The target is a site-specific integrase from Ralstonia solanacearum.

Target sequence: MNKFLDGEIVLCTHDDGESELKAGQPSFFIETGNDATVFEEPTLFLDQEFASAGATPSRHTWAAAGQALKTWFQYLQAIEKDWSAATAQDRIDYRDAYLNAISPRTGQAYEASTVAARMSVIRAFYVYARASDWYHGDVGLTRSAEVLHS

Starting binder: MVEIASNENGKETIYYTDDDGNTINLIHEGILDVEKSLTVKDGTRTYVFRFTLTDKDGNERVVMEEEVTLPPGESSTSSELIVELVEKILAQQ

Co-folded model of the target and the binder:
């Protein structure tokens, strides 16, 4: 059983001091029908990059980063791909899918700036995951288009 | 049918799809959102759900706060629990 592919990704966000998880941060779980386990990699990423590491982003920024990763993981689940197997093409396809989608909350297309911000969070997560030796692929961590300018 | 839409600011917006498939707010005067937490200890899952109604003027009020504890092996998800609690909120109208 692959918990990522078979489970539901759950993002929990709280006001200060109310959870056994660190106060005020997004935290990820994977729910199966009879169990829930901490989804450690994105939880640690958010904890180290936003809550505890010298950078002090607003709680709005934490929630937005959590949402970006949640939609990314849900996308990977929909294409039946584990998060650690993601490729640069998957991230491009995610971008294109969201640029062509209609938000059920607004009834309108997602703003390009929203999609771009989400792409940036996904990239940052994989930079962290690679540095942590959890991920060995490439979701587009090097901007090859910039090399073409030379 | 009750649906859970995209998160903004760490909240999930809950809306109603009527028999004709139209998306409408569940409560005439505002938008219903849910915040959730989950604590897992020795296989026991404890969820806390906080439902807030935001009216057109931006005023928020908590319409329900519910703690649900599932013993080890209980077959339920947070999405299923939210649907049940939303139905309870609507019945209180």
């Amino acid at each position: 059983m692959n918990k990522f592919l078979d489970g539901e990704i759950v993002l929990c966000t709280h006001d200060d001091g109310e959870s056994e998880l660190k106060a005020g941060q997004p935290s990820f779980f994977i729910e199966t029908g009879n169990d829930a386990t901490v989804f450690e990699e994105p939880t640690l990423f958010l904890d180290q990059e936003f809550a505890s590491a010298g950078a002090t982003p607003s709680r709005h920024t934490w929630a937005a980063a959590g949402q970006a990763l949640k939609t990314w993981f849900q996308y990977l689940q929909a294409i039946e791909k584990d998060w650690s197997a993601a490729t640069a093409q998957d991230r491009i396809d995610y971008r294109d899918a969201y640029l062509n989608a209609i938000s059920p909350r607004t009834g309108q297309a997602y703003e390009a700036s929203t999609v771009a911000a989400r792409m940036s969070v996904i990239r940052a997560f994989y930079v962290y995951a690679r540095a942590s030796d959890w991920y060995h692929g490439d979701v587009g961590l090097t901007r090859s288009a910039e090399v073409l300018h030379s | 049918m009750v649906e859970i839409a995209s998160n903004e600011n760490g909240k999930e917006t809950i809306y109603y799809t009527d028999d004709d498939g139209n998306t409408i707010n569940l409560i005439h005067e505002g938008i219903l959102d849910v915040e959730k937490s989950l604590t897992v200890k020795d296989g026991t899952r404890t969820y806390v759900f906080r439902f807030t109604l935001t009216d057109k003027d931006g005023n928020e009020r908590v319409v329900m706060e519910e703690e649900v504890t599932l013993p080890p092996g209980e077959s339920s998800t947070s999405s299923e629990l939210i649907v049940e609690l939303v139905e309870k909120i609507l019945a209180q109208q």

All structures and binding effects here are computed, not measured.

## Step 1: V40W

Binder V40, in strand 4, rests against target F29 and A36. Would V40W bind better or worse than the starting design?

Result: Worse, by prediction. No reliable pose emerges for the variant, perhaps because tryptophan is too bulky for this hydrophobic patch.

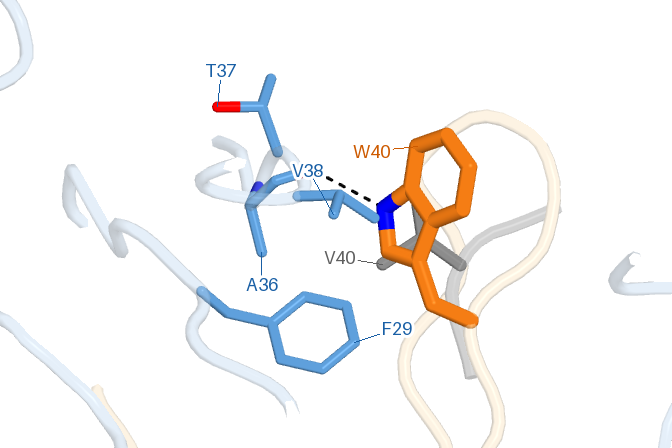
V40W beside target F29 and A36, with the old side chain gray, the new one orange and target residues blue. Here and below, any dashes link polar atoms that lie close in one sampled model; the discussion ignores those that don't recur across predictions.

## Step 2: A5G

Binder A5, in strand 1, only grazes target P104. How does A5G change affinity?

Result: It probably raises it, and A5G enters the working design. Glycine makes no lasting contact with the target, so the contacts leave the gain unexplained.

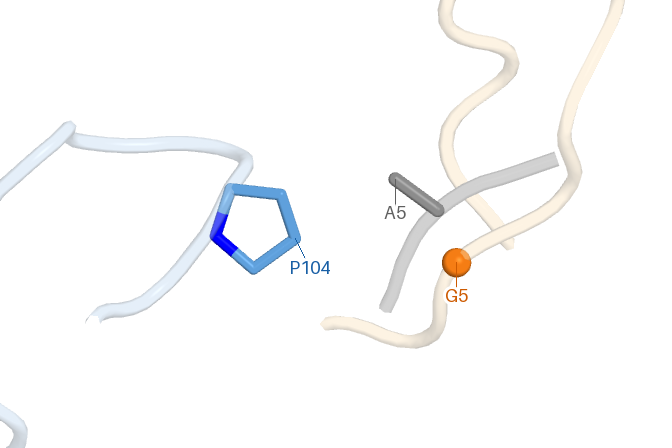
A5G near target P104.

## Step 3: K36R

Binder K36, in strand 4, lies against target V10, forms a backbone hydrogen bond with target T13, and sits near the like charge of target K70. What does K36R do to binding strength?

Result: Predicted strength decreases. Arginine keeps these contacts and adds target C12, while binder K41 reaches target E18. The larger cationic group may sit less comfortably near K70.

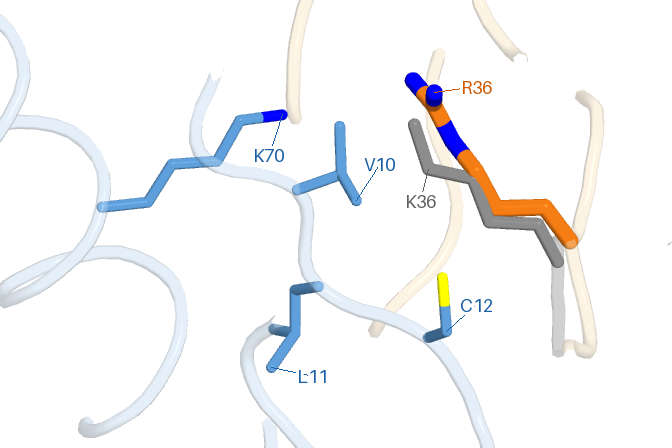
K36R with target V10, C12 and K70.

## Step 4: R45I

Binder R45, in strand 5, lies along target loop residues N34, D35 and A36. If only predicted improvements count, does R45I qualify?

Result: It doesn't; predicted binding falls sharply, and the pose becomes uncertain. A short, branched hydrocarbon probably cannot replace arginine's reach and positive charge beside this polar, acidic loop.

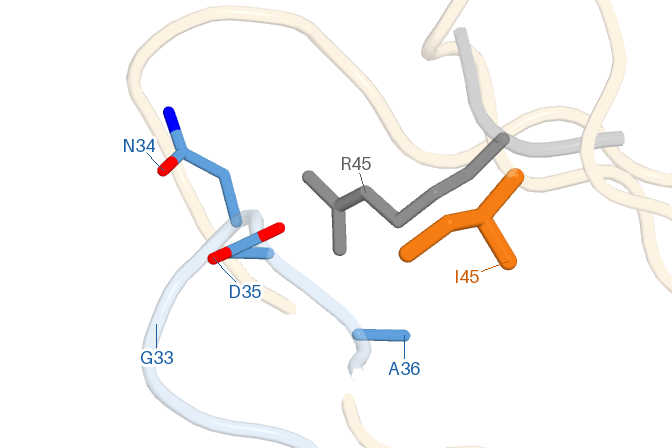
R45I beside target N34, D35 and A36.

## Step 5: E8Y

Binder E8, in strand 1, brushes target H60, A63, A64, T114 and R118. With E8Y, would the complex be more or less stable?

Result: Less stable, as modelled. Tyrosine finds no consistent partner. Even a loosely placed glutamate may help through its attraction to target R118.

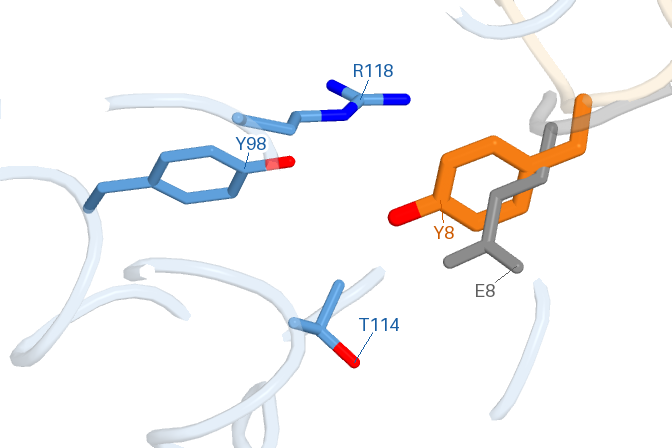
E8Y with target Y98, T114 and R118.

## Step 6: V40A

In the working design, binder V40 leans on target F29. Would V40A bind better or worse?

Result: Far worse, by prediction. Alanine only skims target A36, and binder R45 loses its packing against target N34. Removing two methyl groups likely leaves F29 poorly covered.

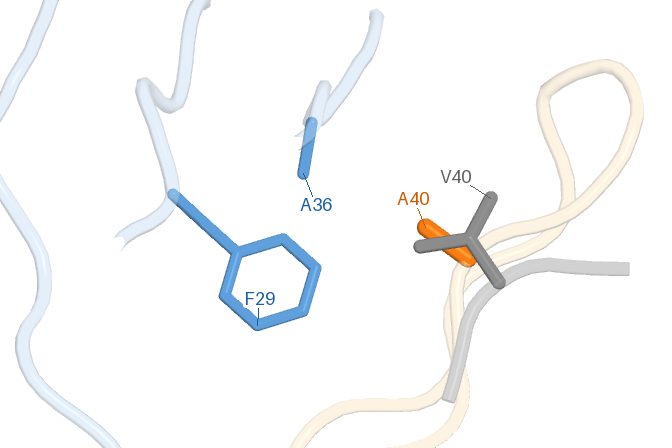
V40A with target F29 and A36.

## Step 7: S75E

Binder S75, in a loop, makes only glancing contact with target G33 and N34. How does S75E change affinity?

Result: It probably raises it, and S75E joins A5G in the working design. Glutamate packs against target N34 and hydrogen-bonds to it, while binder R45 gains a hydrogen bond to the N34 backbone. The longer side chain seems to reach a partner that serine could not.

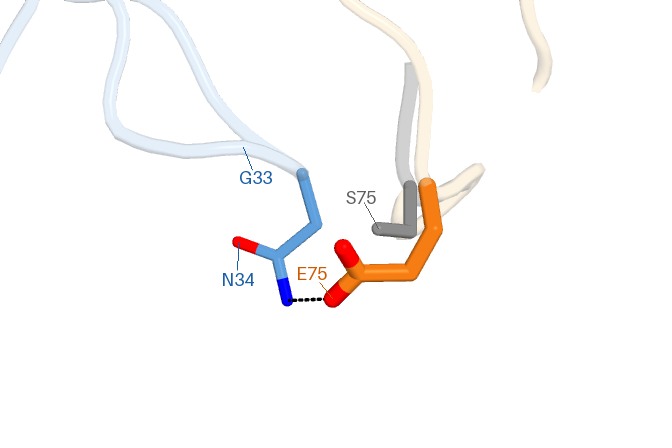
S75E beside target G33 and N34.

## Step 8: V40I

Binder V40 still rests on target F29. What does V40I, one carbon larger, do to binding strength?

Result: Predicted strength decreases. Isoleucine touches target F29 and A36, and binder K36 and L38 gain contacts around target C12 and T13. However, binder R45 loses its hydrogen bond to target N34, and binder R50 its salt bridge with target D15. With alanine and tryptophan also behind, the site appears sized for valine.

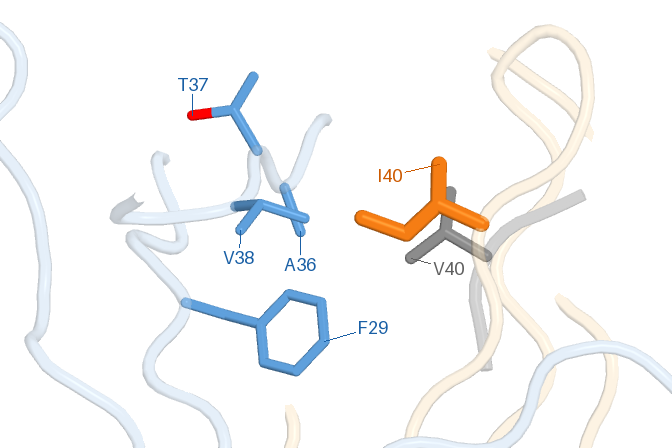
V40I with target F29 and A36.

## Step 9: L38S

Binder L38, in strand 4, also presses on target F29. Does L38S qualify as a predicted improvement?

Result: It doesn't; computed binding drops steeply, with no dependable pose. A small, polar serine presumably cannot bury the aromatic ring as leucine does.

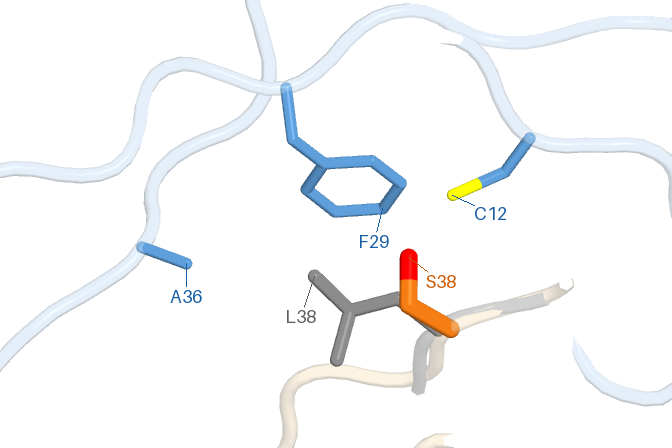
L38S, laid onto the earlier design's pose, with target C12, F29 and A36.

## Step 10: E12D

Binder E12, in strand 2, forms a salt bridge with target K70. With E12D, would the complex be more or less stable?

Result: More stable, as modelled, so E12D is carried forward. The salt bridge survives. Binder S6 gains a hydrogen bond to target Q74, binder D33 packs against target R105, and binder T54 hydrogen-bonds to R105, although binder R50 loses its pairing with target D15. The shorter acid may hold K70 with less flexibility to give up.

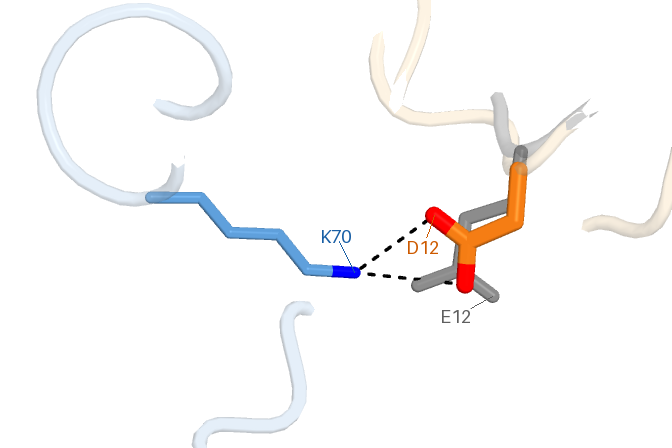
E12D with target K70.

## Step 11: K36R

The working design now carries A5G + E12D + S75E, and binder K36 still meets target V10 and T13, near target K70. Would K36R bind better or worse in this setting?

Result: Far worse, by prediction. Arginine again adds target C12, as does binder L38, but binder D33, E35 and V40 lose their packing against target R105, T13 and F29, respectively. The larger side chain may unsettle strand 4.

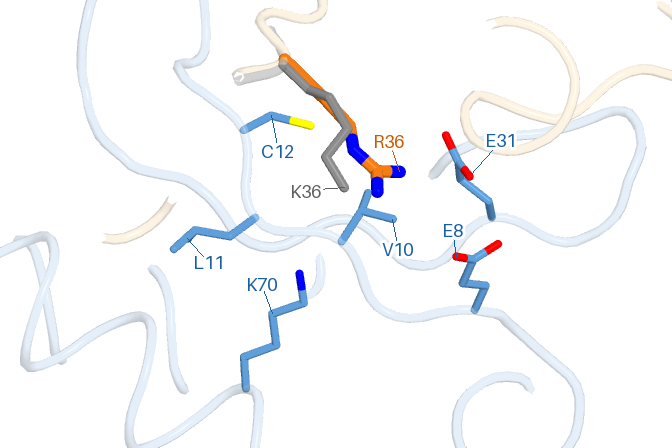
K36R with target V10, C12, E31 and K70.

## Step 12: E67K

Binder E67, in strand 6, has no regular contact with the target. How does the charge reversal E67K change affinity?

Result: It probably leaves it unchanged, and E67 stays. Lysine finds no partner either. The three contacts gained in step 10 disappear without evident cost, which suggests that they contribute little.

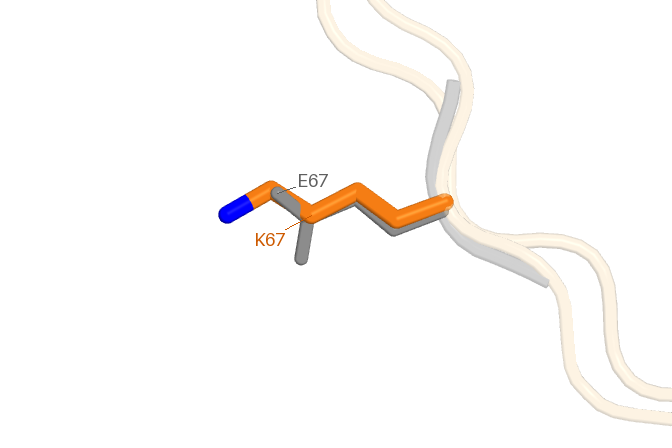
E67K, with no target residue close enough to draw.

## Step 13: E3V

Binder E3, in strand 1, makes no persistent target contact. What does E3V do to binding strength?

Result: Predicted strength is essentially unaffected, and E3 stays. Valine is likewise out of contact, so the lost charge probably has little to act on.

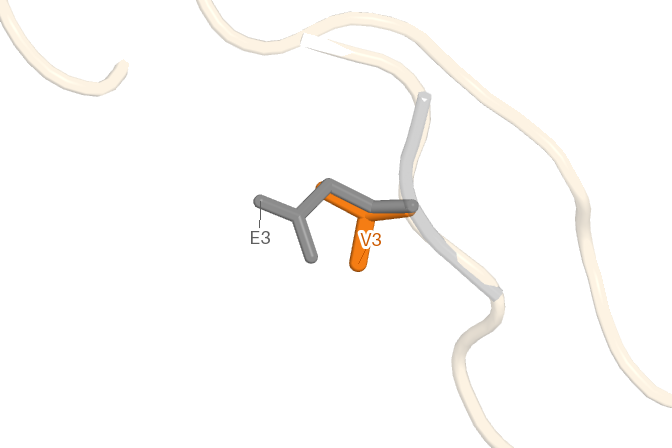
E3V, with no target residue near enough to show.

## Step 14: E8H

Binder E8 now lightly touches target Q67 and R118. Does E8H qualify as a predicted improvement?

Result: It doesn't; modelled binding goes down. Histidine settles against target R105, and the three contacts from step 10 again vanish. Like tyrosine, it removes a negative charge near R118, a plausible shared cause.

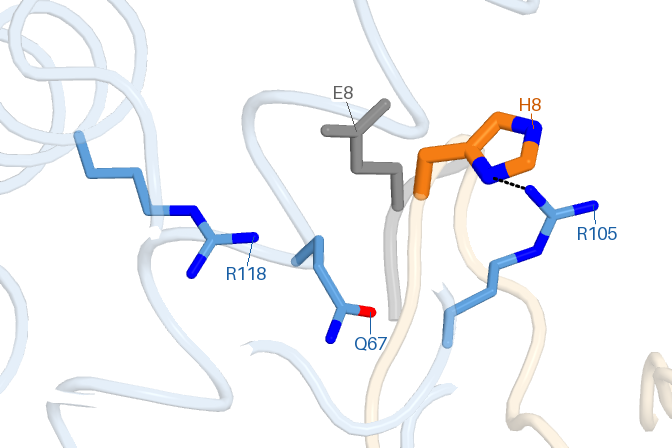
E8H with target Q67, R105 and R118.

## Step 15: Y15H

Binder Y15, in strand 2, lies against target P104. With Y15H, would the complex be more or less stable?

Result: Much less stable, as modelled. Histidine hardly reaches P104, binder T13 and D33 lose their packing against target R105, and binder S6 its hydrogen bond to target Q74. Aromatic rings pair well with proline, and the smaller, more polar ring likely offers too little surface.

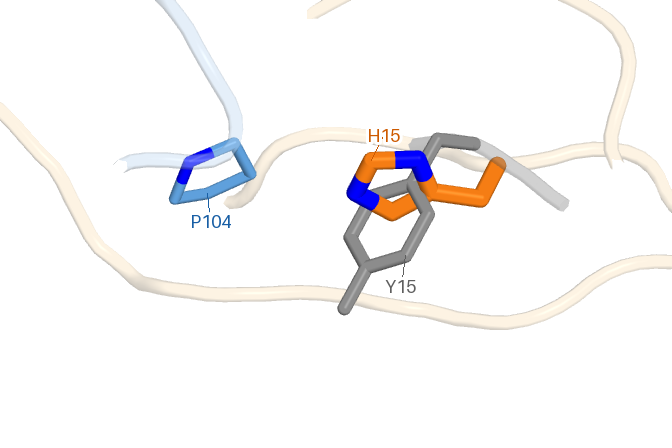
Y15H beside target P104.

## What the target wants

The best design carries A5G + E12D + S75E. It is predicted to bind far better than the starting design, with a confidently modelled interface.

Final binder: MVEIGSNENGKDTIYYTDDDGNTINLIHEGILDVEKSLTVKDGTRTYVFRFTLTDKDGNERVVMEEEVTLPPGEESTSSELIVELVEKILAQQ

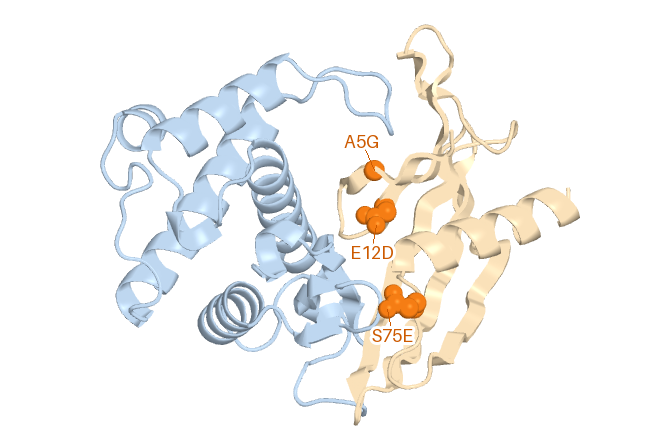
The final complex, with the target pale blue, the binder pale orange and the side chains that differ from the start as orange spheres.

The predictions favor well-fitted nonpolar contacts: binder L38 and V40 on target F29, and binder Y15 on target P104. Around these, they favor binder R45 and E75 at the target's N34 loop, a short acid at binder position 12 for target K70, and glutamate at binder position 8 near target R118. Lysine is preferred at binder position 36, as is glycine at 5, though the contacts do not explain the latter.

The final model also pairs binder D33 with target R105, binder Y47 and S78 with target E31, and binder S79 with target E8, but no substitution tests these positions.

The predictions argue against resizing binder V40, shrinking L38, R45 or Y15, putting arginine at 36, or replacing the acid at 8 with an aromatic ring. Substitutions away from the interface, at binder positions 3 and 67, make little predicted difference.